# Side-chain choices in a minibinder against a death-on-curing toxin

A tyrosine stands out on the helical surface of our target, offering both an aromatic ring to pack against and a hydroxyl for hydrogen bonding. The protein is a death-on-curing family toxin from a type II toxin-antitoxin system in Pseudomonadota.

Target sequence: MARLRNLAAHAKPDIADLAAAYAFGLARHHGFNDGNKRTAWVIARLFLSNNSYRLNANPIDAVKTMEALASGAIEEKELGQWFRNRLLKV

Starting binder, 67 residues: SRRIAALYERLQELAERLDALGFDPGDFDPRHYGPPAVRLYEEIARVLPELGRLRAEAAAEEAARSQ

The two are predicted to dock like this:
Amino acid sequence: MARLRNLAAHAKPDIADLAAAYAFGLARHHGFNDGNKRTAWVIARLFLSNNSYRLNANPIDAVKTMEALASGAIEEKELGQWFRNRLLKV
Amino acid sequence: SRRIAALYERLQELAERLDALGFDPGDFDPRHYGPPAVRLYEEIARVLPELGRLRAEAAAEEAARSQ
């Protein structure tokens, strides 16, 4: 049995949600420039690898997704779903 | 919050240094890039959970203030 506050505390993001949170947060921290997009991508992939996941995405799709994030066409939750649809447990 | 912003700045610095060492996104074994890369990877691995915790705390505080 979970209290309402404990339920909210136990509603933890999954691996895809965390990867998206870190990538989005880094990309937005100093604006969406090419340097921030690249480091956000590095951190997201490093996080996933450390948690025994590999990302199944072609480079063109990855670039388009980061550009969509920078333009505001997608947001953090959509980025999370993008990761979730492409994770491979190693 | 100021702590969350500081952690994002720290992650940016660490990731830039790791990238400068020739880190290949397809090869996530930092031992292939020498001891400096291993140290950077370990520091990133320490920062990410703290950032996640602070973000969760901030969200909980905002929800409580809406009551």

The binder meets the toxin with two helices and the loop between them. All structures here are predicted, and every binding outcome is computed from them rather than measured. Each variant is made from the best design so far, called the baseline, and compared with it.

## 1. p.Leu18Glu

Binder Leu18, in the first helix, only grazes target Leu46. Replacing it with glutamate is predicted to weaken binding greatly. No reliable complex emerges, perhaps because a charge is costly in nonpolar surroundings.

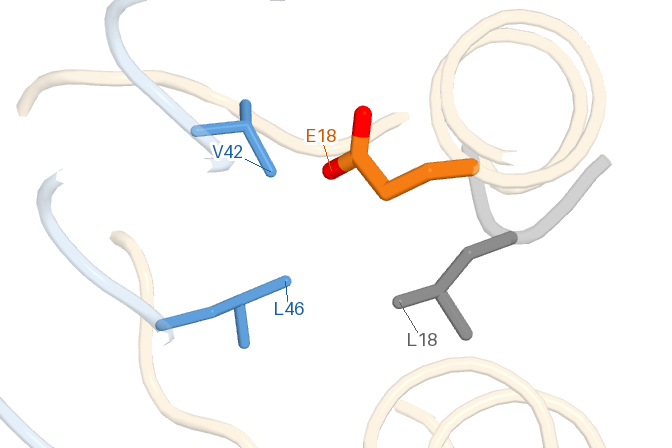
The p.Leu18Glu substitution, with the old side chain in gray, the new one in orange, and target Val42 and Leu46 in blue. These views use one predicted model apiece and draw its polar contacts as dashes; a bond that most other predictions lack is treated as absent in the text.

## 2. p.Gly52Phe

In the binder's second helix, phenylalanine replaces Gly52, which lightly touches target Tyr22. The substitution is computed to be unfavorable. The binder's placement becomes uncertain, and there may be too little room for a ring.

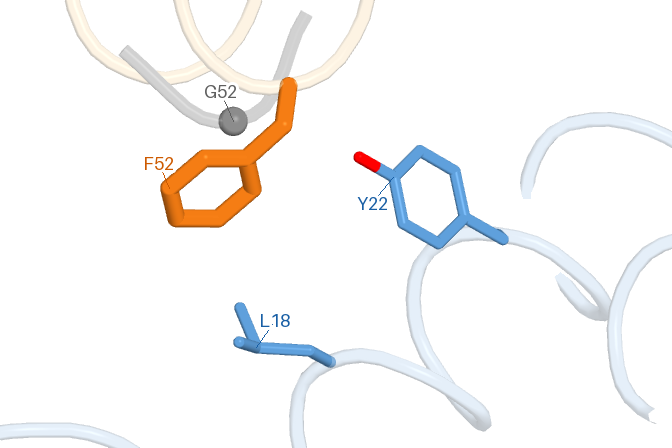
The p.Gly52Phe substitution beside target Leu18 and Tyr22.

## 3. p.Asp19His

Binder Asp19 rests against target Arg38 and forms a salt bridge with it. With histidine here, predicted binding is about the same, so the baseline stays.

His19 still contacts Arg38, and binder Glu16 takes over the salt bridge, which may compensate. Elsewhere, binder Glu9 loses its hydrogen bond to target His30, and binder Phe28 loses contact with target Ser49.

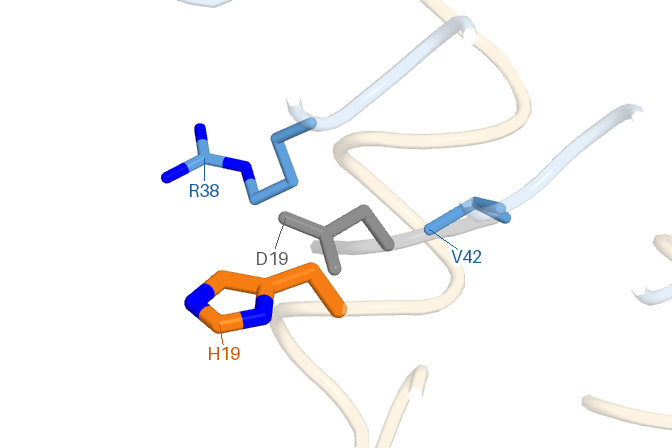
The p.Asp19His substitution with target Arg38 and Val42.

## 4. p.Tyr41Phe

Binder Tyr41 lies against target Leu46 and Asn50, hydrogen bonding to the latter. Phenylalanine, which lacks only the hydroxyl, is predicted to weaken binding. Without a dependable model the reason is unclear, though a wholly nonpolar ring may sit poorly beside Asn50.

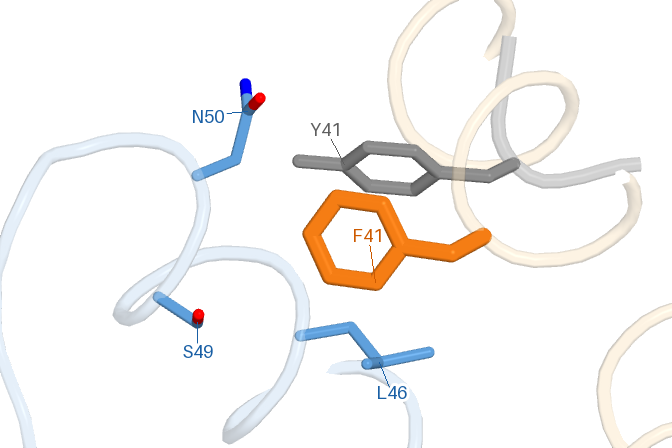
The p.Tyr41Phe substitution near target Leu46, Ser49 and Asn50.

## 5. p.Glu16Asp

Aspartate shortens binder Glu16, which just brushes target Thr39. The computed effect is unfavorable. The complex is uncertain and contacts offer no explanation, but aspartate's lower helix propensity could matter.

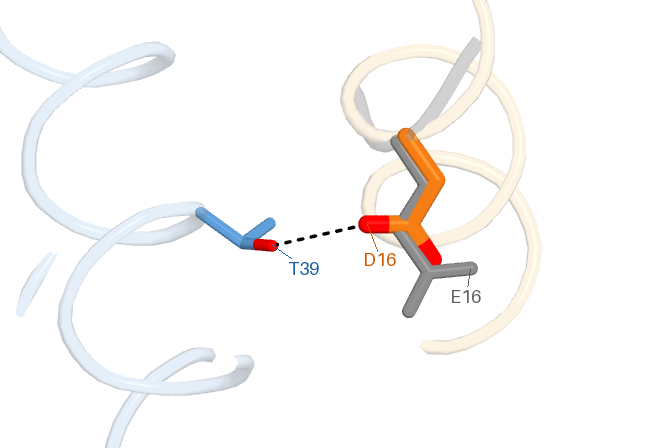
The p.Glu16Asp substitution next to target Thr39.

## 6. p.Tyr41Leu

Leucine replaces binder Tyr41, removing the aromatic side chain that meets target Leu46 and Asn50. Binding is predicted to weaken. No trustworthy arrangement results; possibly the shorter, branched side chain fits this spot badly.

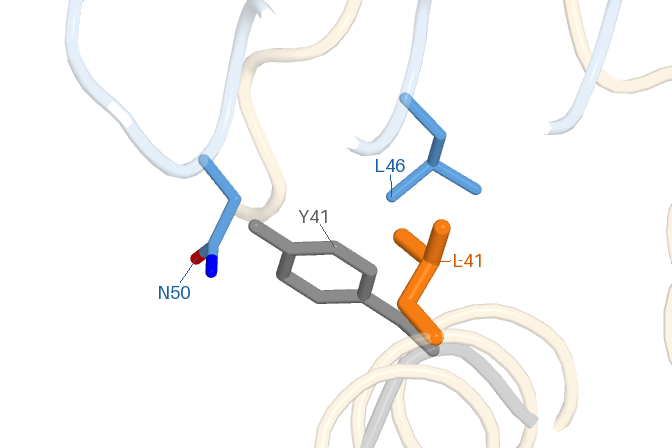
The p.Tyr41Leu variant laid onto the baseline's pose, with target Leu46 and Asn50.

## 7. p.Leu11Phe

Binder Leu11 nestles against target Leu26. Enlarging it to phenylalanine is computed to be unfavorable. The binder cannot be placed confidently, and since both residues are hydrophobic, size or shape is the likelier problem.

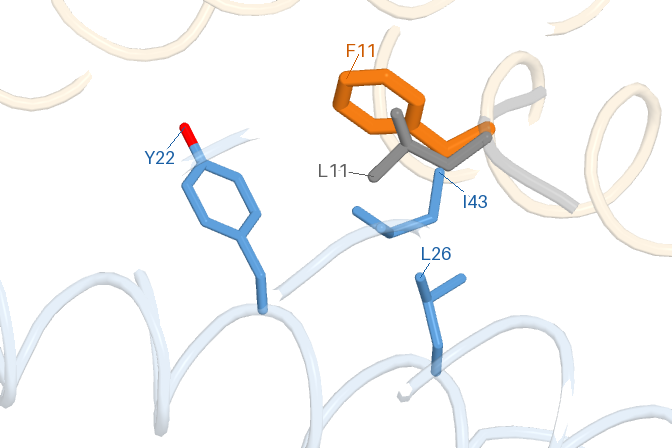
The p.Leu11Phe substitution among target Tyr22, Leu26 and Ile43.

## 8. p.Arg55Tyr

Binder Arg55 forms a salt bridge with target Glu76. A tyrosine in its place is predicted to weaken binding. The geometry is unresolved, but losing a flexible, positive side chain near that glutamate is a plausible cost.

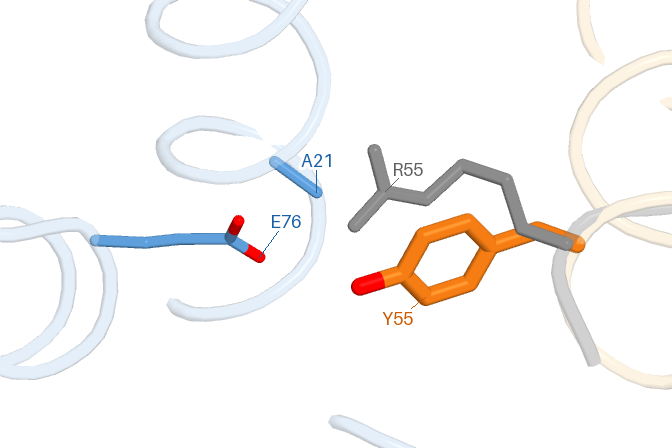
The p.Arg55Tyr variant superposed on the baseline's pose, with target Ala21 and Glu76.

## 9. p.Leu11Trp

Tryptophan takes the place of binder Leu11 against target Leu26. This is computed to be strongly unfavorable. No convincing complex forms in the prediction, and a penalty larger than phenylalanine's suggests crowding.

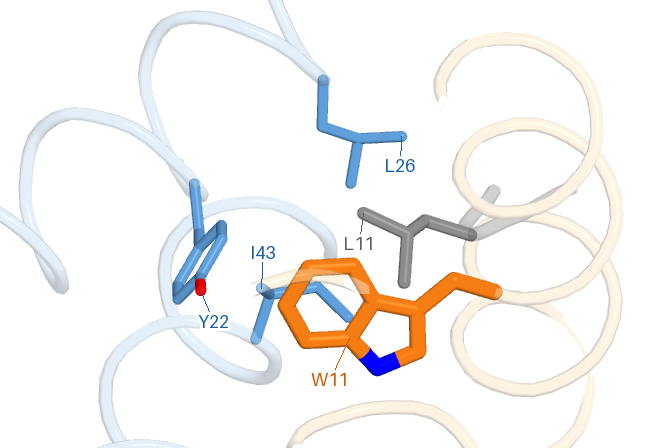
The p.Leu11Trp substitution with target Tyr22, Leu26 and Ile43.

## 10. p.Leu11Ala

Alanine trims binder Leu11, the partner of target Leu26, to a methyl group. Predicted binding weakens, and the binder's position is again uncertain. Alanine may leave a gap, so the substitutions at this position together point to a space sized for leucine.

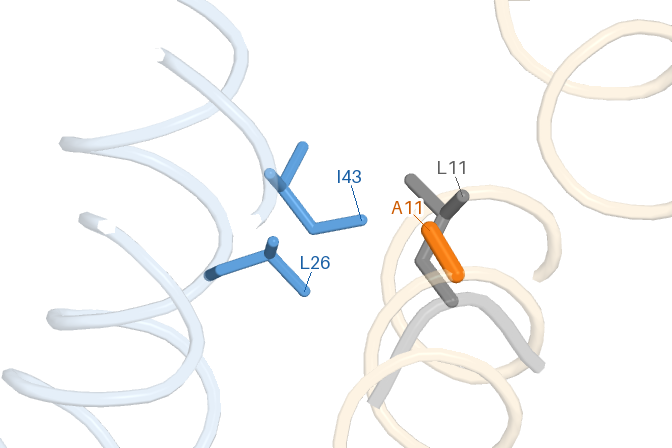
The p.Leu11Ala substitution beside target Leu26 and Ile43.

## 11. p.Arg55Val

Binder Arg55, paired with target Glu76, becomes valine. The change is computed to be unfavorable and yields no reliable structure of the complex. Valine lacks arginine's reach and charge and suits helices less well, any of which could contribute.

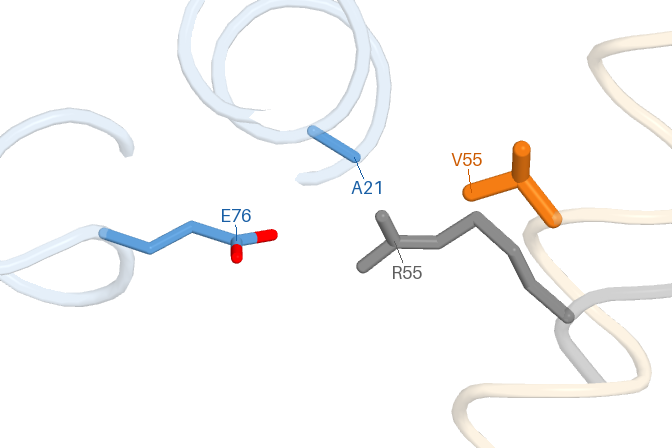
The p.Arg55Val variant overlaid on the baseline's pose, with target Ala21 and Glu76.

## 12. p.Asp19Leu

Leucine replaces binder Asp19, the salt-bridge partner of target Arg38. It is predicted to strengthen binding greatly, and this variant becomes the baseline.

Leu19 keeps contact with Arg38 and also reaches target Thr39 and Val42. Binder Glu9 loses its hydrogen bond to target His29, and binder Phe28 leaves target Ser49. Covering the nonpolar parts of this patch seems worth more than the charge pair, which would also explain why the more polar histidine brings no gain.

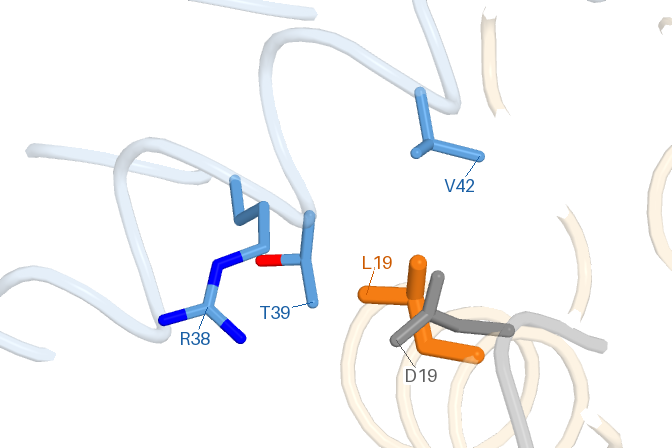
The p.Asp19Leu substitution with target Arg38, Thr39 and Val42.

## 13. p.Glu9Asp

In the new baseline, binder Glu9 only skims target His29 and His30. Shortening it to aspartate leaves predicted binding essentially unchanged, and the substitution is not kept.

Asp9 hydrogen bonds to both histidines and rests against His29, while binder Leu19 loses contact with target Thr39. The new bonds may do little more than replace bonds to water.

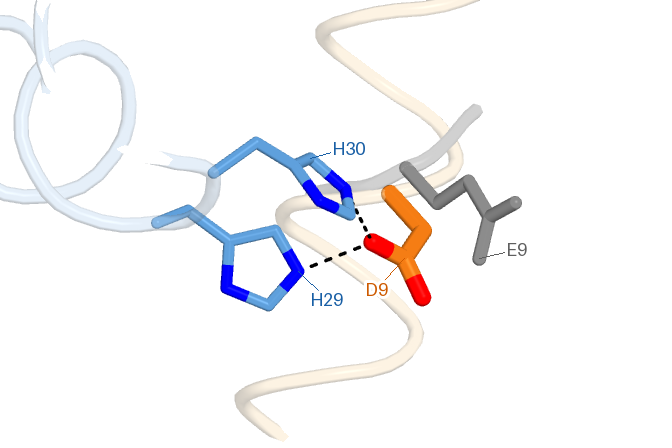
The p.Glu9Asp substitution near target His29 and His30.

## 14. p.Phe28Leu

Phe28, in the binder's loop, lies across target Arg45 and Leu46. Leucine here is computed to be strongly favorable and joins Leu19 in the baseline.

Leu28 itself packs only against Arg45, but contacts appear elsewhere. Binder Pro25 meets target Trp41, while target Tyr22 gains a hydrogen bond with the backbone of binder Gly52 and packing from binder Arg55. The smaller side chain may let the whole binder settle more closely.

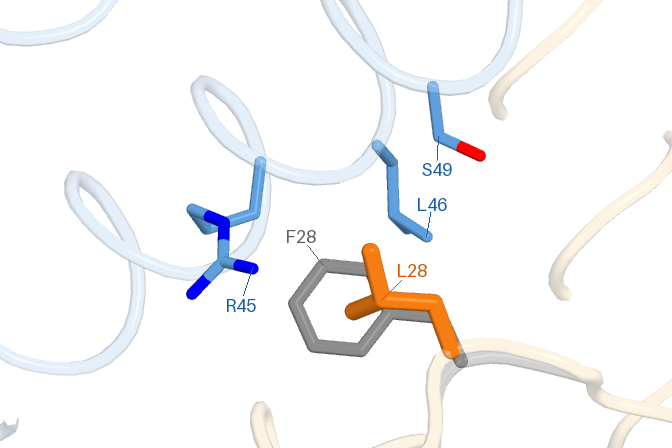
The p.Phe28Leu substitution beside target Arg45, Leu46 and Ser49.

## 15. p.Tyr41Met

Binder Tyr41, still touching target Leu46 and hydrogen bonding to Asn50, becomes methionine. The substitution is predicted to strengthen binding and is carried forward.

Met41 makes only glancing contact with Leu46. Binder Pro25 gains packing against target Val42 and a backbone hydrogen bond to Arg45, while binder Gln12 trades its hydrogen bond to target Asn36 for contact with His30. A flexible, unbranched chain may permit adjustments that phenylalanine and leucine do not, although those variants come from a different baseline.

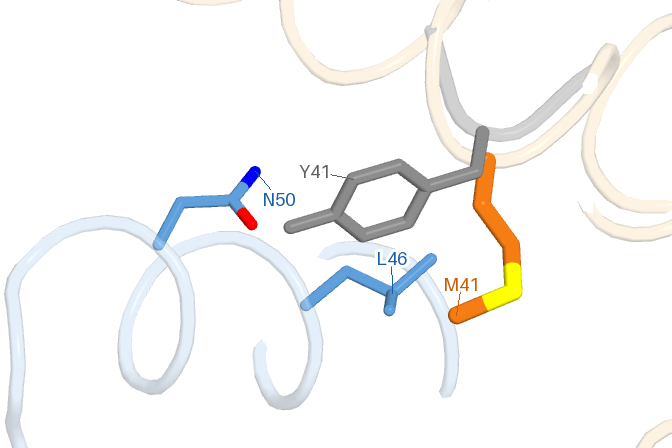
The p.Tyr41Met substitution with target Leu46 and Asn50.

## 16. p.Tyr8Ser

Binder Tyr8 covers target Gly25, Leu26 and His29. Cutting it back to serine is predicted to weaken binding.

Ser8 scarcely reaches Leu26. Other contacts shift both ways: binder Gln12 regains its hydrogen bond to target Asn36, for example, while binder Leu48 loses target Ile43. The ring probably fills the hollow over Gly25 in a way serine cannot.

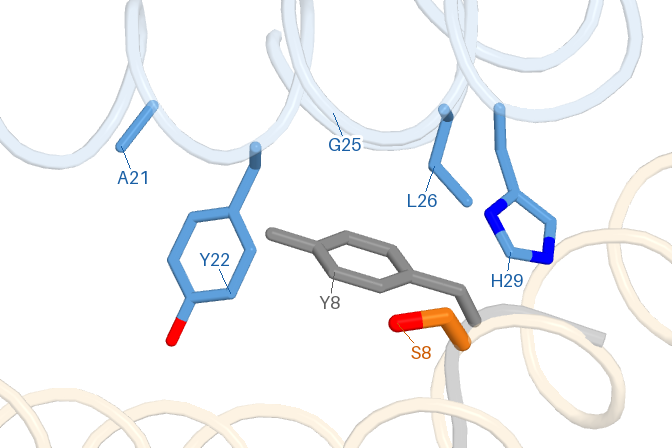
The p.Tyr8Ser substitution among target Ala21, Tyr22, Gly25, Leu26 and His29.

## 17. p.Leu28Trp

Binder Leu28, which now contacts target Arg45 and Ser49, becomes tryptophan. The computed result is strongly unfavorable.

Trp28 retains only Arg45. The binder's first helix gains contacts with target His29, His30 and Asn36, but its Leu19 loses target Thr39. As with phenylalanine, a bulky ring here may hinder the binder's seating.

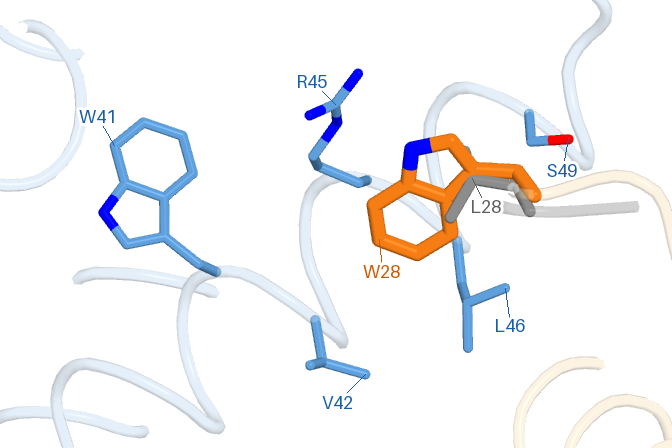
The p.Leu28Trp substitution with target Trp41, Val42, Arg45, Leu46 and Ser49.

## What this target wants from a binder

The best design combines p.Asp19Leu, p.Phe28Leu and p.Tyr41Met. Its interface is modelled with confidence, and it is predicted to bind far better than the start.

Final sequence: SRRIAALYERLQELAERLLALGFDPGDLDPRHYGPPAVRLMEEIARVLPELGRLRAEAAAEEAARSQ

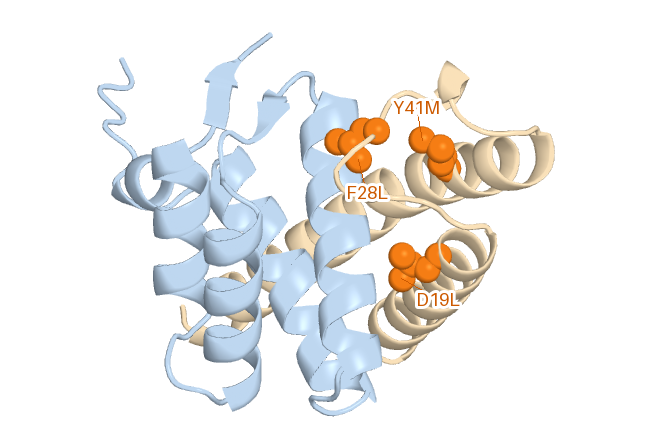
The final complex, with the target in pale blue, the binder in pale orange, and side chains that differ from the start as orange spheres.

The predictions favor a largely hydrophobic face with carefully sized side chains. On the binder's first helix, that means a ring at position 8 over target Gly25, leucine at 11 near target Leu26 and Ile43, and leucine at 19 against target Arg38, Thr39 and Val42. Between them, binder Gln12 hydrogen bonds to Thr39 and Ala15 packs beside it.

In the loop, binder Phe23 and Pro25 cover the region around target Val42, and position 28 does better with leucine than with either ring tried. The second helix favors methionine at 41, glycine over phenylalanine at 52, and arginine at 55. Its Ile44, Leu48 and Leu51 together cover target Tyr22, Ile43, Leu46 and Phe47.

The predictions argue against glutamate at binder position 18, aspartate at 16, bulky rings at 11 or 28, and very small residues at 8 or 11. At positions 19 and 41, they favor overall fit even at the price of a salt bridge or hydrogen bond.